User: The target is NrdH-redoxin: MPAPRLTLLGKPGCHLCDDARAVVLEVAGERGLELEERDILQDPELLDRYAEEIPVLLIDDRVHTIWRVDPERLRRALDEREASA
The starting nanobody, numbered sequentially along its chain: EVQLVESGGGLVQPGGSLTLSCAASGFTYIPEYMAWYRQAPGKKRELVAGIDIGGGTKYMDSVKGRFTISRDNAKNSVYLQMNSLRAEDTAVYYCATIEPDSVLLGGGPVFSLWGQGTLVTVSS

Folding the sequences together gives this model.
């Protein structure tokens, strides 16, 4: 099973995005995982589609959470992915 | 099957109040996120308010202080209390949720299940 891919959609100047990033980096760091960040302002399609739901955290391209990240819920989701392997 | 049914829309005078309800039926789980969106004629659908399973909320700026979102997890229902209504609040209001395992970067929406909408008209 390849390592889970974590993607955070957000934009500069977004306080919720900054808070979400900090939580995701903490949990990802515990597991040696990398975080891919996507700035929706650099992609008109992403901006048009997702501007109101950011920050959006994806695990393997699937929505895990929006707006806020709960570290324990994220840990459980990553554990459940590994157990399903 | 799973569905969301909105109710409570209608005609109301400026400055008036209205309560929208959304009943979730057929769910075997409590949705993590519920939201109200609205769409006025000729405009893009926009987020009005959202609520997570723990009661955390988010509001668009123009409704903050006037609208209150709430949920009753035992009934799988979400509500929108709208006070101090203005003409620009006129729209079809939709209830929405995020289904488990929704794939996003294939071009899909974040909120993947939607109701049919209820019309709110704010006019004298």
């Amino acid at each position: 099973m390849p390592a889970p891919r974590l993607t955070l959609l957000g934009k500069p100047g977004c306080h919720l995005c900054d808070d979400a990033r900090a939580v995701v980096l903490e949990v990802a760091g515990e597991r040696g995982l990398e975080l891919e960040e996507r700035d929706i302002l650099q992609d008109p399609e992403l901006l048009d589609r997702y501007a109101e739901e950011i920050p959006v955290l994806l695990i393997d391209d699937r929505v895990h959470t929006i707006w806020r990240v709960d570290p324990e819920r994220l840990r459980r989701a990553l554990d459940e992915r590994e157990a399903s392997a | 099957e799973v569905q969301l049914v909105e109710s409570g829309g209608g005609l109301v005078q400026p400055g008036g109040s209205l309560t929208l309800s959304c009943a979730a039926s057929g769910f075997t789980y409590i949705p993590e996120y519920m939201a109200w969106y609205r769409q006025a004629p000729g405009k893009k659908r926009e987020l009005v308010a959202g609520i997570d399973i723990g009661g955390g909320t988010k509001y668009m700026d123009s409704v903050k202080g006037r609208f209150t979102i709430s949920r009753d997890n035992a009934k799988n229902s979400v509500y929108l209390q709208m006070n101090s209504l203005r003409a620009e609040d006129t729209a079809v209001y939709y209830c929405a949720t995020i289904e488990p395992d929704s794939v996003l970067l294939g071009g899909g929406p974040v909120f993947s299940l939607w109701g049919q909408g209820t019309l709110v008209t704010v006019s004298s």

Expert: All structures and outcomes here are computed predictions, untested by experiment.

User: Is Ile98Val expected to increase the binder's affinity?

Expert: No, a decrease is expected, so the starting design remains the baseline. Ile98, in CDR3, rests against target Val63 and Ile66. Valine, one carbon shorter, keeps no steady contact, suggesting that this hydrophobic patch needs the longer reach.

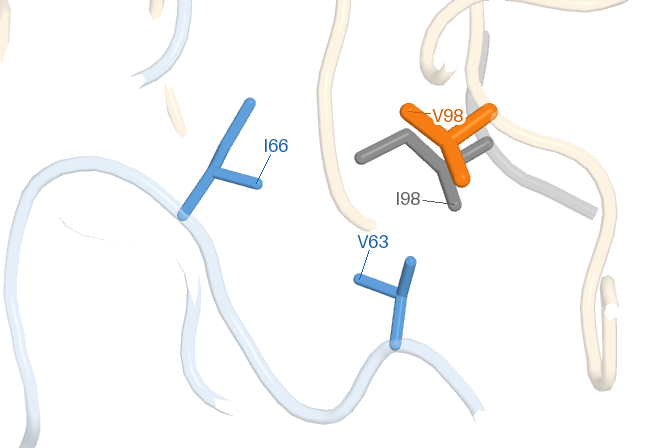
Ile98Val, with the old side chain gray, the new one orange, and target Val63 and Ile66 blue. Dashes in these pictures mark polar contacts in a single prediction; some don't hold up in repeat predictions, and the text doesn't count them.

User: True or false: Lys58Tyr strengthens binding.

Expert: False; predicted binding is essentially unchanged, and lysine stays. In CDR2, tyrosine keeps lysine's contact with target Trp67 and adds Leu16. Losses elsewhere may offset that, including binder Tyr33's hydrogen bond to target Thr65.

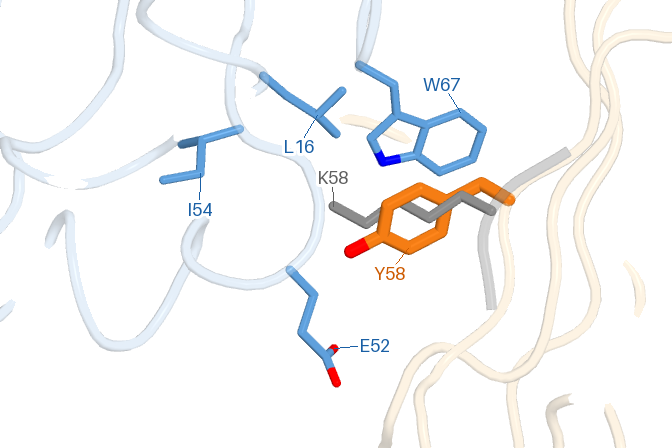
Lys58Tyr with target Leu16, Glu52, Ile54 and Trp67.

User: Would Ser102Thr make the binder better?

Expert: Probably, yes; predicted binding improves, and this becomes the baseline. Both residues form a backbone-to-backbone hydrogen bond from CDR3 to target Val63. Threonine also packs against that valine, so its extra methyl plausibly adds hydrophobic contact while preserving the backbone pairing.

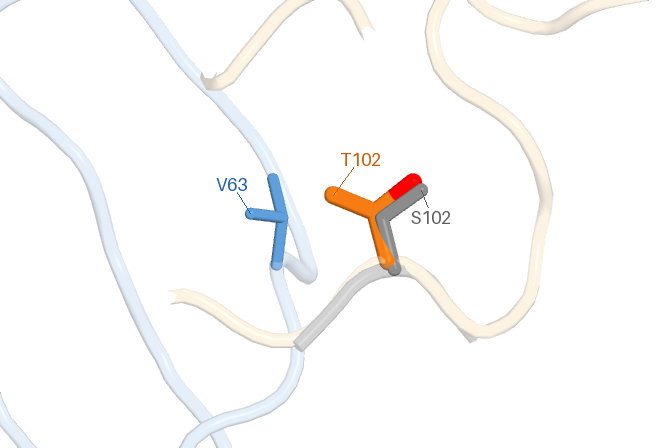
Ser102Thr with target Val63.

User: Is the Gly56Ser variant worth pursuing?

Expert: Not for binding, which is predicted to be unchanged, so the baseline stands. Gly56 in CDR2 only grazes target Arg68. Serine makes fuller contact, but apparently too little to matter.

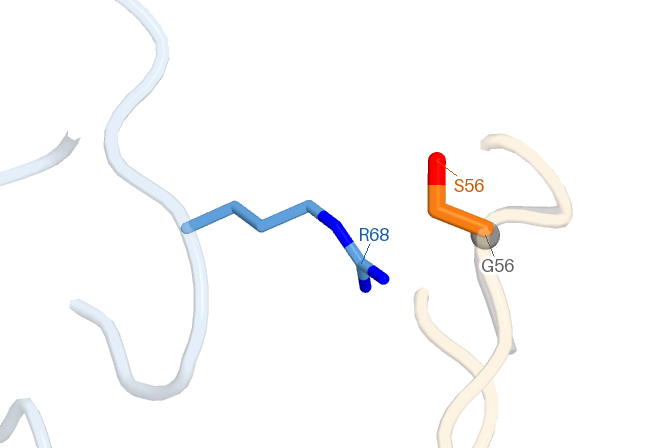
Gly56Ser with target Arg68.

User: Does Gly108Ile make this a weaker binder?

Expert: Not weaker, just equivalent in the predictions, and glycine stays. This CDR3 position hydrogen-bonds to target Tyr50 through its backbone. Isoleucine preserves that bond, but its side chain finds nothing new to grip.

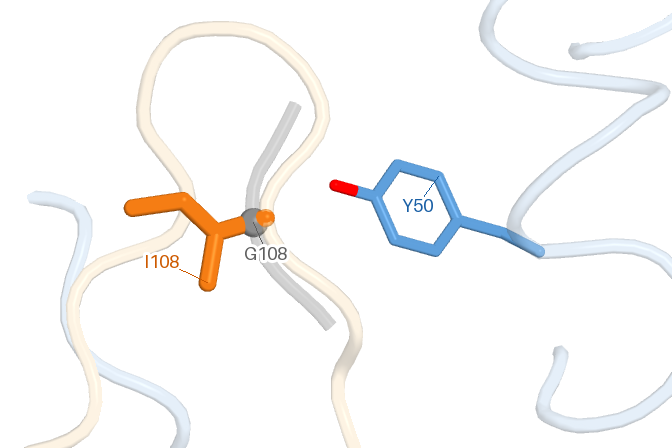
Gly108Ile with target Tyr50.

User: Assume Leu104Tyr is introduced. Is binding predicted to drop?

Expert: Yes, it is predicted to drop, so leucine stays. Leu104 in CDR3 nestles among target Tyr50, Leu58 and Val63 and pairs its backbone with that of target Asp61. Tyrosine merely brushes Tyr50 and Asp61, and binder Thr102 loses its backbone bond too. The larger, more rigid ring probably fits this hydrophobic site poorly.

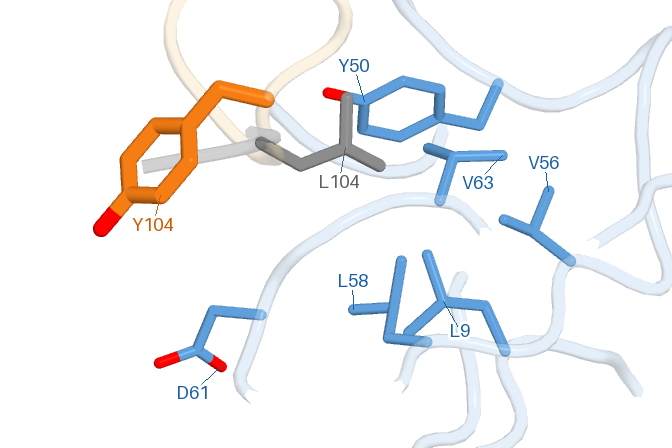
Leu104Tyr with target Tyr50, Leu58, Asp61, Val63 and neighbors.

User: Is Asp101Ser expected to increase affinity?

Expert: No, a large decrease is expected, and the mutation is dropped. In the baseline, CDR3's Asp101 forms a salt bridge with target Arg62, which neutral serine hardly reaches. The loop's contacts also shift: binder Val103 takes over Thr102's backbone bond to target Val63. Both the lost charge and this rearrangement may contribute.

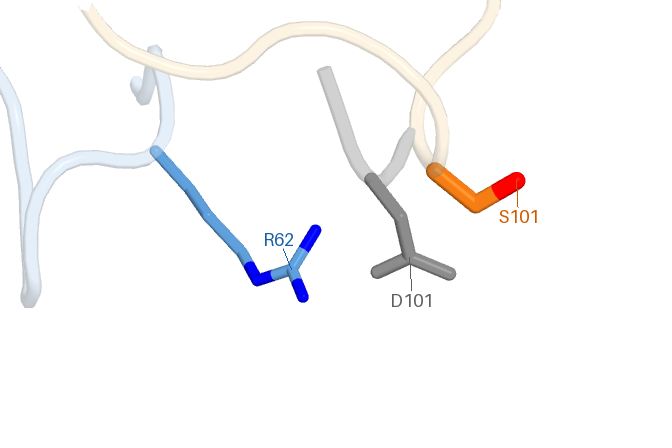
Asp101Ser with target Arg62.

User: True or false: Gly50Val strengthens binding.

Expert: False; predicted binding gets much weaker, so glycine stays. Gly50 in CDR2 lightly touches target Trp67. Valine presses against that ring, but binder Leu47 and Phe111 lose their contacts with it. Glycine probably leaves room that the tryptophan needs.

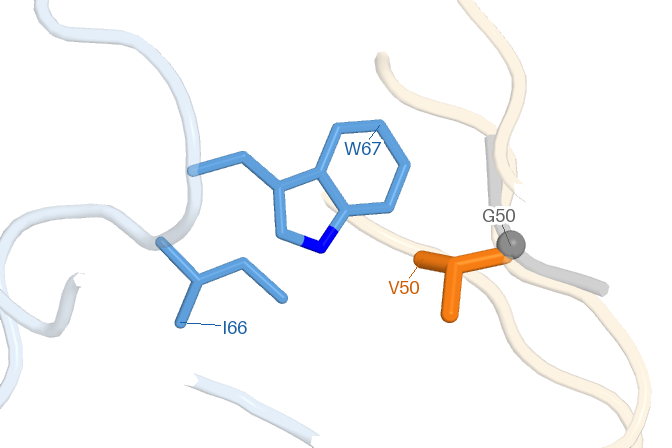
Gly50Val with target Ile66 and Trp67.

User: Would Lys58Tyr make the binder better now that Thr102 is present?

Expert: Probably not; modelled binding looks unchanged, and the baseline holds. As in the earlier round, tyrosine reaches target Leu16 as well as Trp67, while binder Tyr33 loses its hydrogen bond to target Thr65. The exchange again seems even.

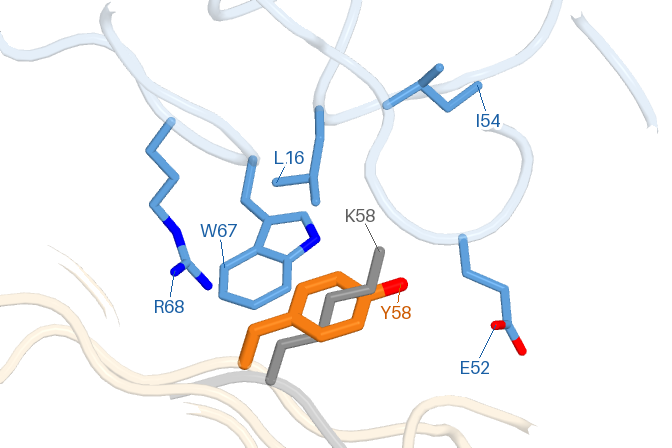
Lys58Tyr with target Leu16, Glu52, Ile54, Trp67 and Arg68.

User: Is the Asp101Leu variant worth pursuing?

Expert: No, it is predicted to bind worse, so aspartate stays. Leucine gives up the salt bridge to target Arg62 and makes no lasting contact in return. With both a polar and a hydrophobic replacement faring worse, the negative charge looks useful.

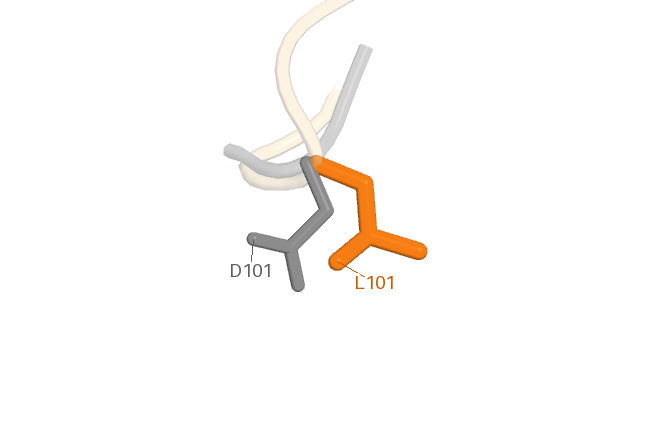
Asp101Leu, with the old binder overlaid on the new pose and no target residue close enough to draw.

User: Does Val110Met make this a weaker binder?

Expert: Yes, weaker binding is predicted, and valine stays. Val110 in CDR3 sits against target Tyr50, Glu53 and Val63. Methionine keeps the first two and trades Val63 for Val56 and Ile66, while binder Ile98 also loses target Val63. The longer chain may disturb neighboring packing.

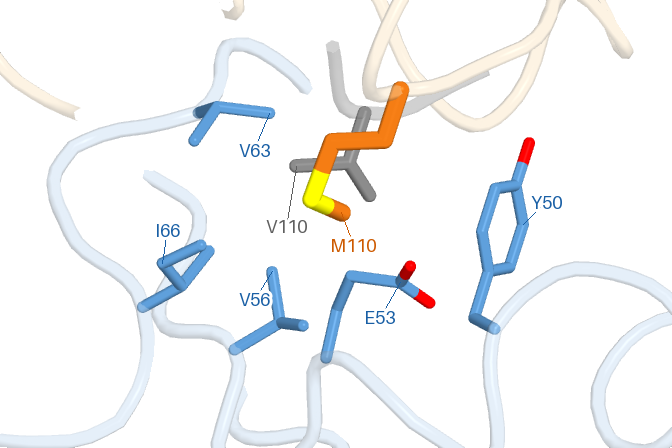
Val110Met with target Tyr50, Glu53, Val56, Val63 and Ile66.

User: Assume Tyr33Ser is introduced. Is binding predicted to drop?

Expert: No, it is predicted to stay level, and the baseline is kept. Tyr33 in CDR1 lies against target Thr65, Ile66 and Trp67, hydrogen-bonding to Thr65 and the Ile66 backbone. Serine only skims Ile66, although binder Val110 gains contact there. The contacts do not readily explain why so much can be lost at no cost.

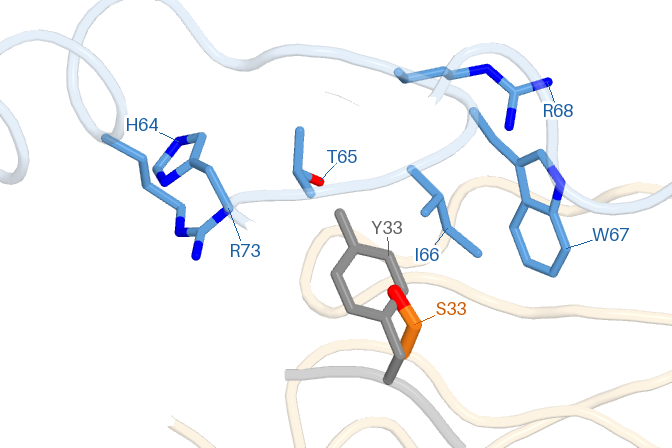
Tyr33Ser with target Thr65, Ile66, Trp67 and neighbors.

User: Is Gly56Phe expected to increase affinity?

Expert: Yes, an increase is expected, and Phe56 joins Thr102 in the baseline. Where glycine scarcely meets target Arg68, phenylalanine spans Leu16, Trp67 and Arg68. Its ring probably covers nonpolar surface beyond serine's reach. That seems to outweigh losing binder Tyr33's hydrogen bond to target Thr65 and binder Leu47's contact with target Trp67.

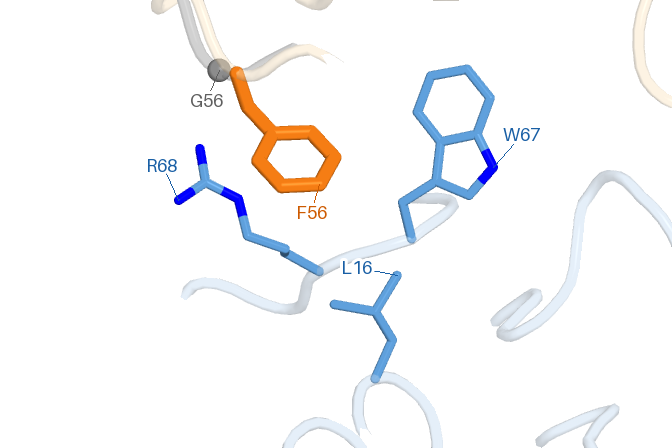
Gly56Phe with target Leu16, Trp67 and Arg68.

User: True or false: Lys58Gln strengthens binding.

Expert: False; computed binding is essentially unchanged, so lysine stays. Glutamine leans on target Trp67 as lysine does, suggesting that this contact does not need a positive charge.

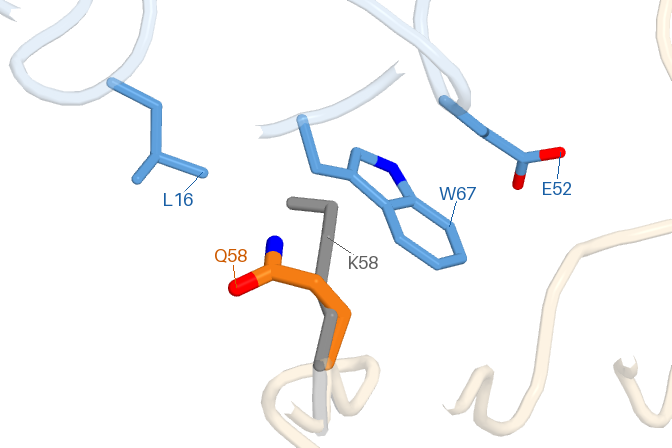
Lys58Gln with target Leu16, Glu52 and Trp67.

User: Would Tyr33His make the binder better?

Expert: Probably, yes; predicted binding improves, and His33 enters the baseline. Histidine keeps tyrosine's contacts with target Thr65, Ile66 and Trp67, including the hydrogen bond to the Ile66 backbone. Binder Val110 gains contact with target Ile66, but it does so with Ser33 too, without benefit. A smaller ring that retains the packing may fit better, though the contacts do not settle this.

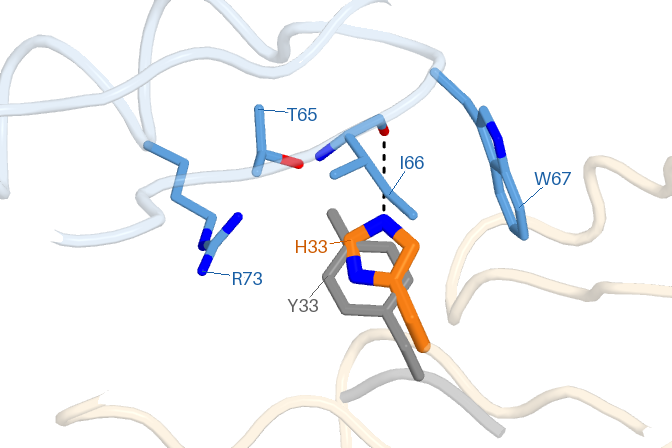
Tyr33His with target Thr65, Ile66, Trp67 and Arg73.

User: Is the Val103Gln variant worth pursuing?

Expert: Not for binding; no change is predicted, and valine stays. Val103 in CDR3 touches target Asp61 and Arg62, while glutamine keeps only Arg62. This charged stretch seems to tolerate either a polar or a nonpolar neighbor.

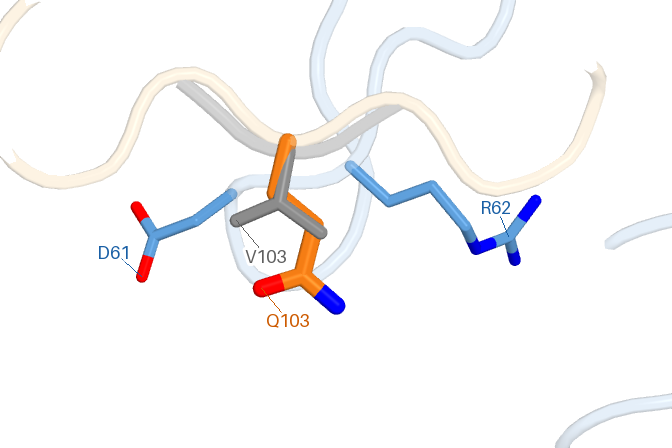
Val103Gln with target Asp61 and Arg62.

User: Does Leu105Thr make this a weaker binder?

Expert: Not weaker, just equivalent as modelled, so leucine stays. Leu105 in CDR3 rests on target Asp61, which threonine only brushes. A hydrophobic side chain against an aspartate probably contributes little to begin with.

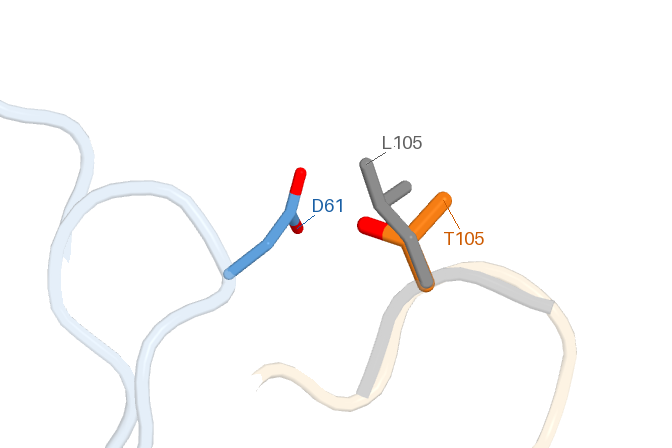
Leu105Thr with target Asp61.

User: Which design is best overall?

Expert: The one carrying Tyr33His, Gly56Phe and Ser102Thr. It is predicted to bind far better than the starting design, and its interface is modelled with confidence.

Its sequence: EVQLVESGGGLVQPGGSLTLSCAASGFTYIPEHMAWYRQAPGKKRELVAGIDIGGFTKYMDSVKGRFTISRDNAKNSVYLQMNSLRAEDTAVYYCATIEPDTVLLGGGPVFSLWGQGTLVTVSS

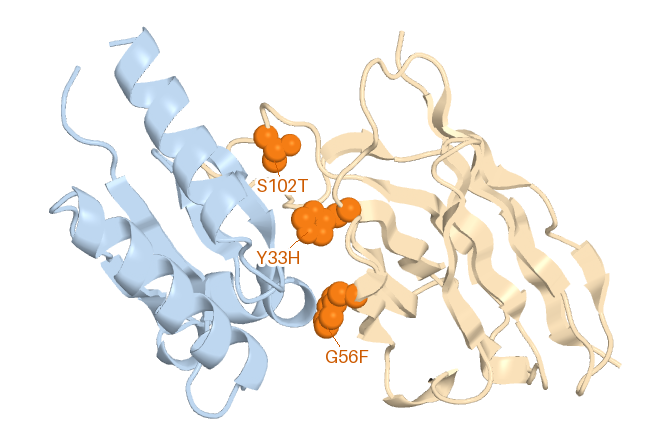
The whole final complex, with the target pale blue, the binder pale orange, and the mutated side chains as orange spheres.

User: What does this target want from a binder?

Expert: The predictions favor closely fitted aliphatic side chains in CDR3, with Ile98, Leu104 and Val110 covering the patch around target Tyr50, Leu58, Val63 and Ile66. Binder Thr102 and Leu104 add backbone bonds to target Val63 and Asp61, with threonine supplying extra packing. Around target Trp67, the predictions favor rings: binder Phe56 and His33, alongside the unvaried Phe111. Binder framework residues Tyr37, Lys44 and Leu47, also unvaried, make polar contacts with target Glu53, Asp48 and Glu52.

They also favor keeping binder Asp101, although its salt bridge is not a steady feature of the final model. Binder positions 58, 103, 105 and 108 tolerate the mutations tried without gain. The changes to avoid, by these predictions, are shortening Ile98, removing the charge at 101, putting tyrosine at 104 or methionine at 110, and filling the space that Gly50 leaves beside target Trp67.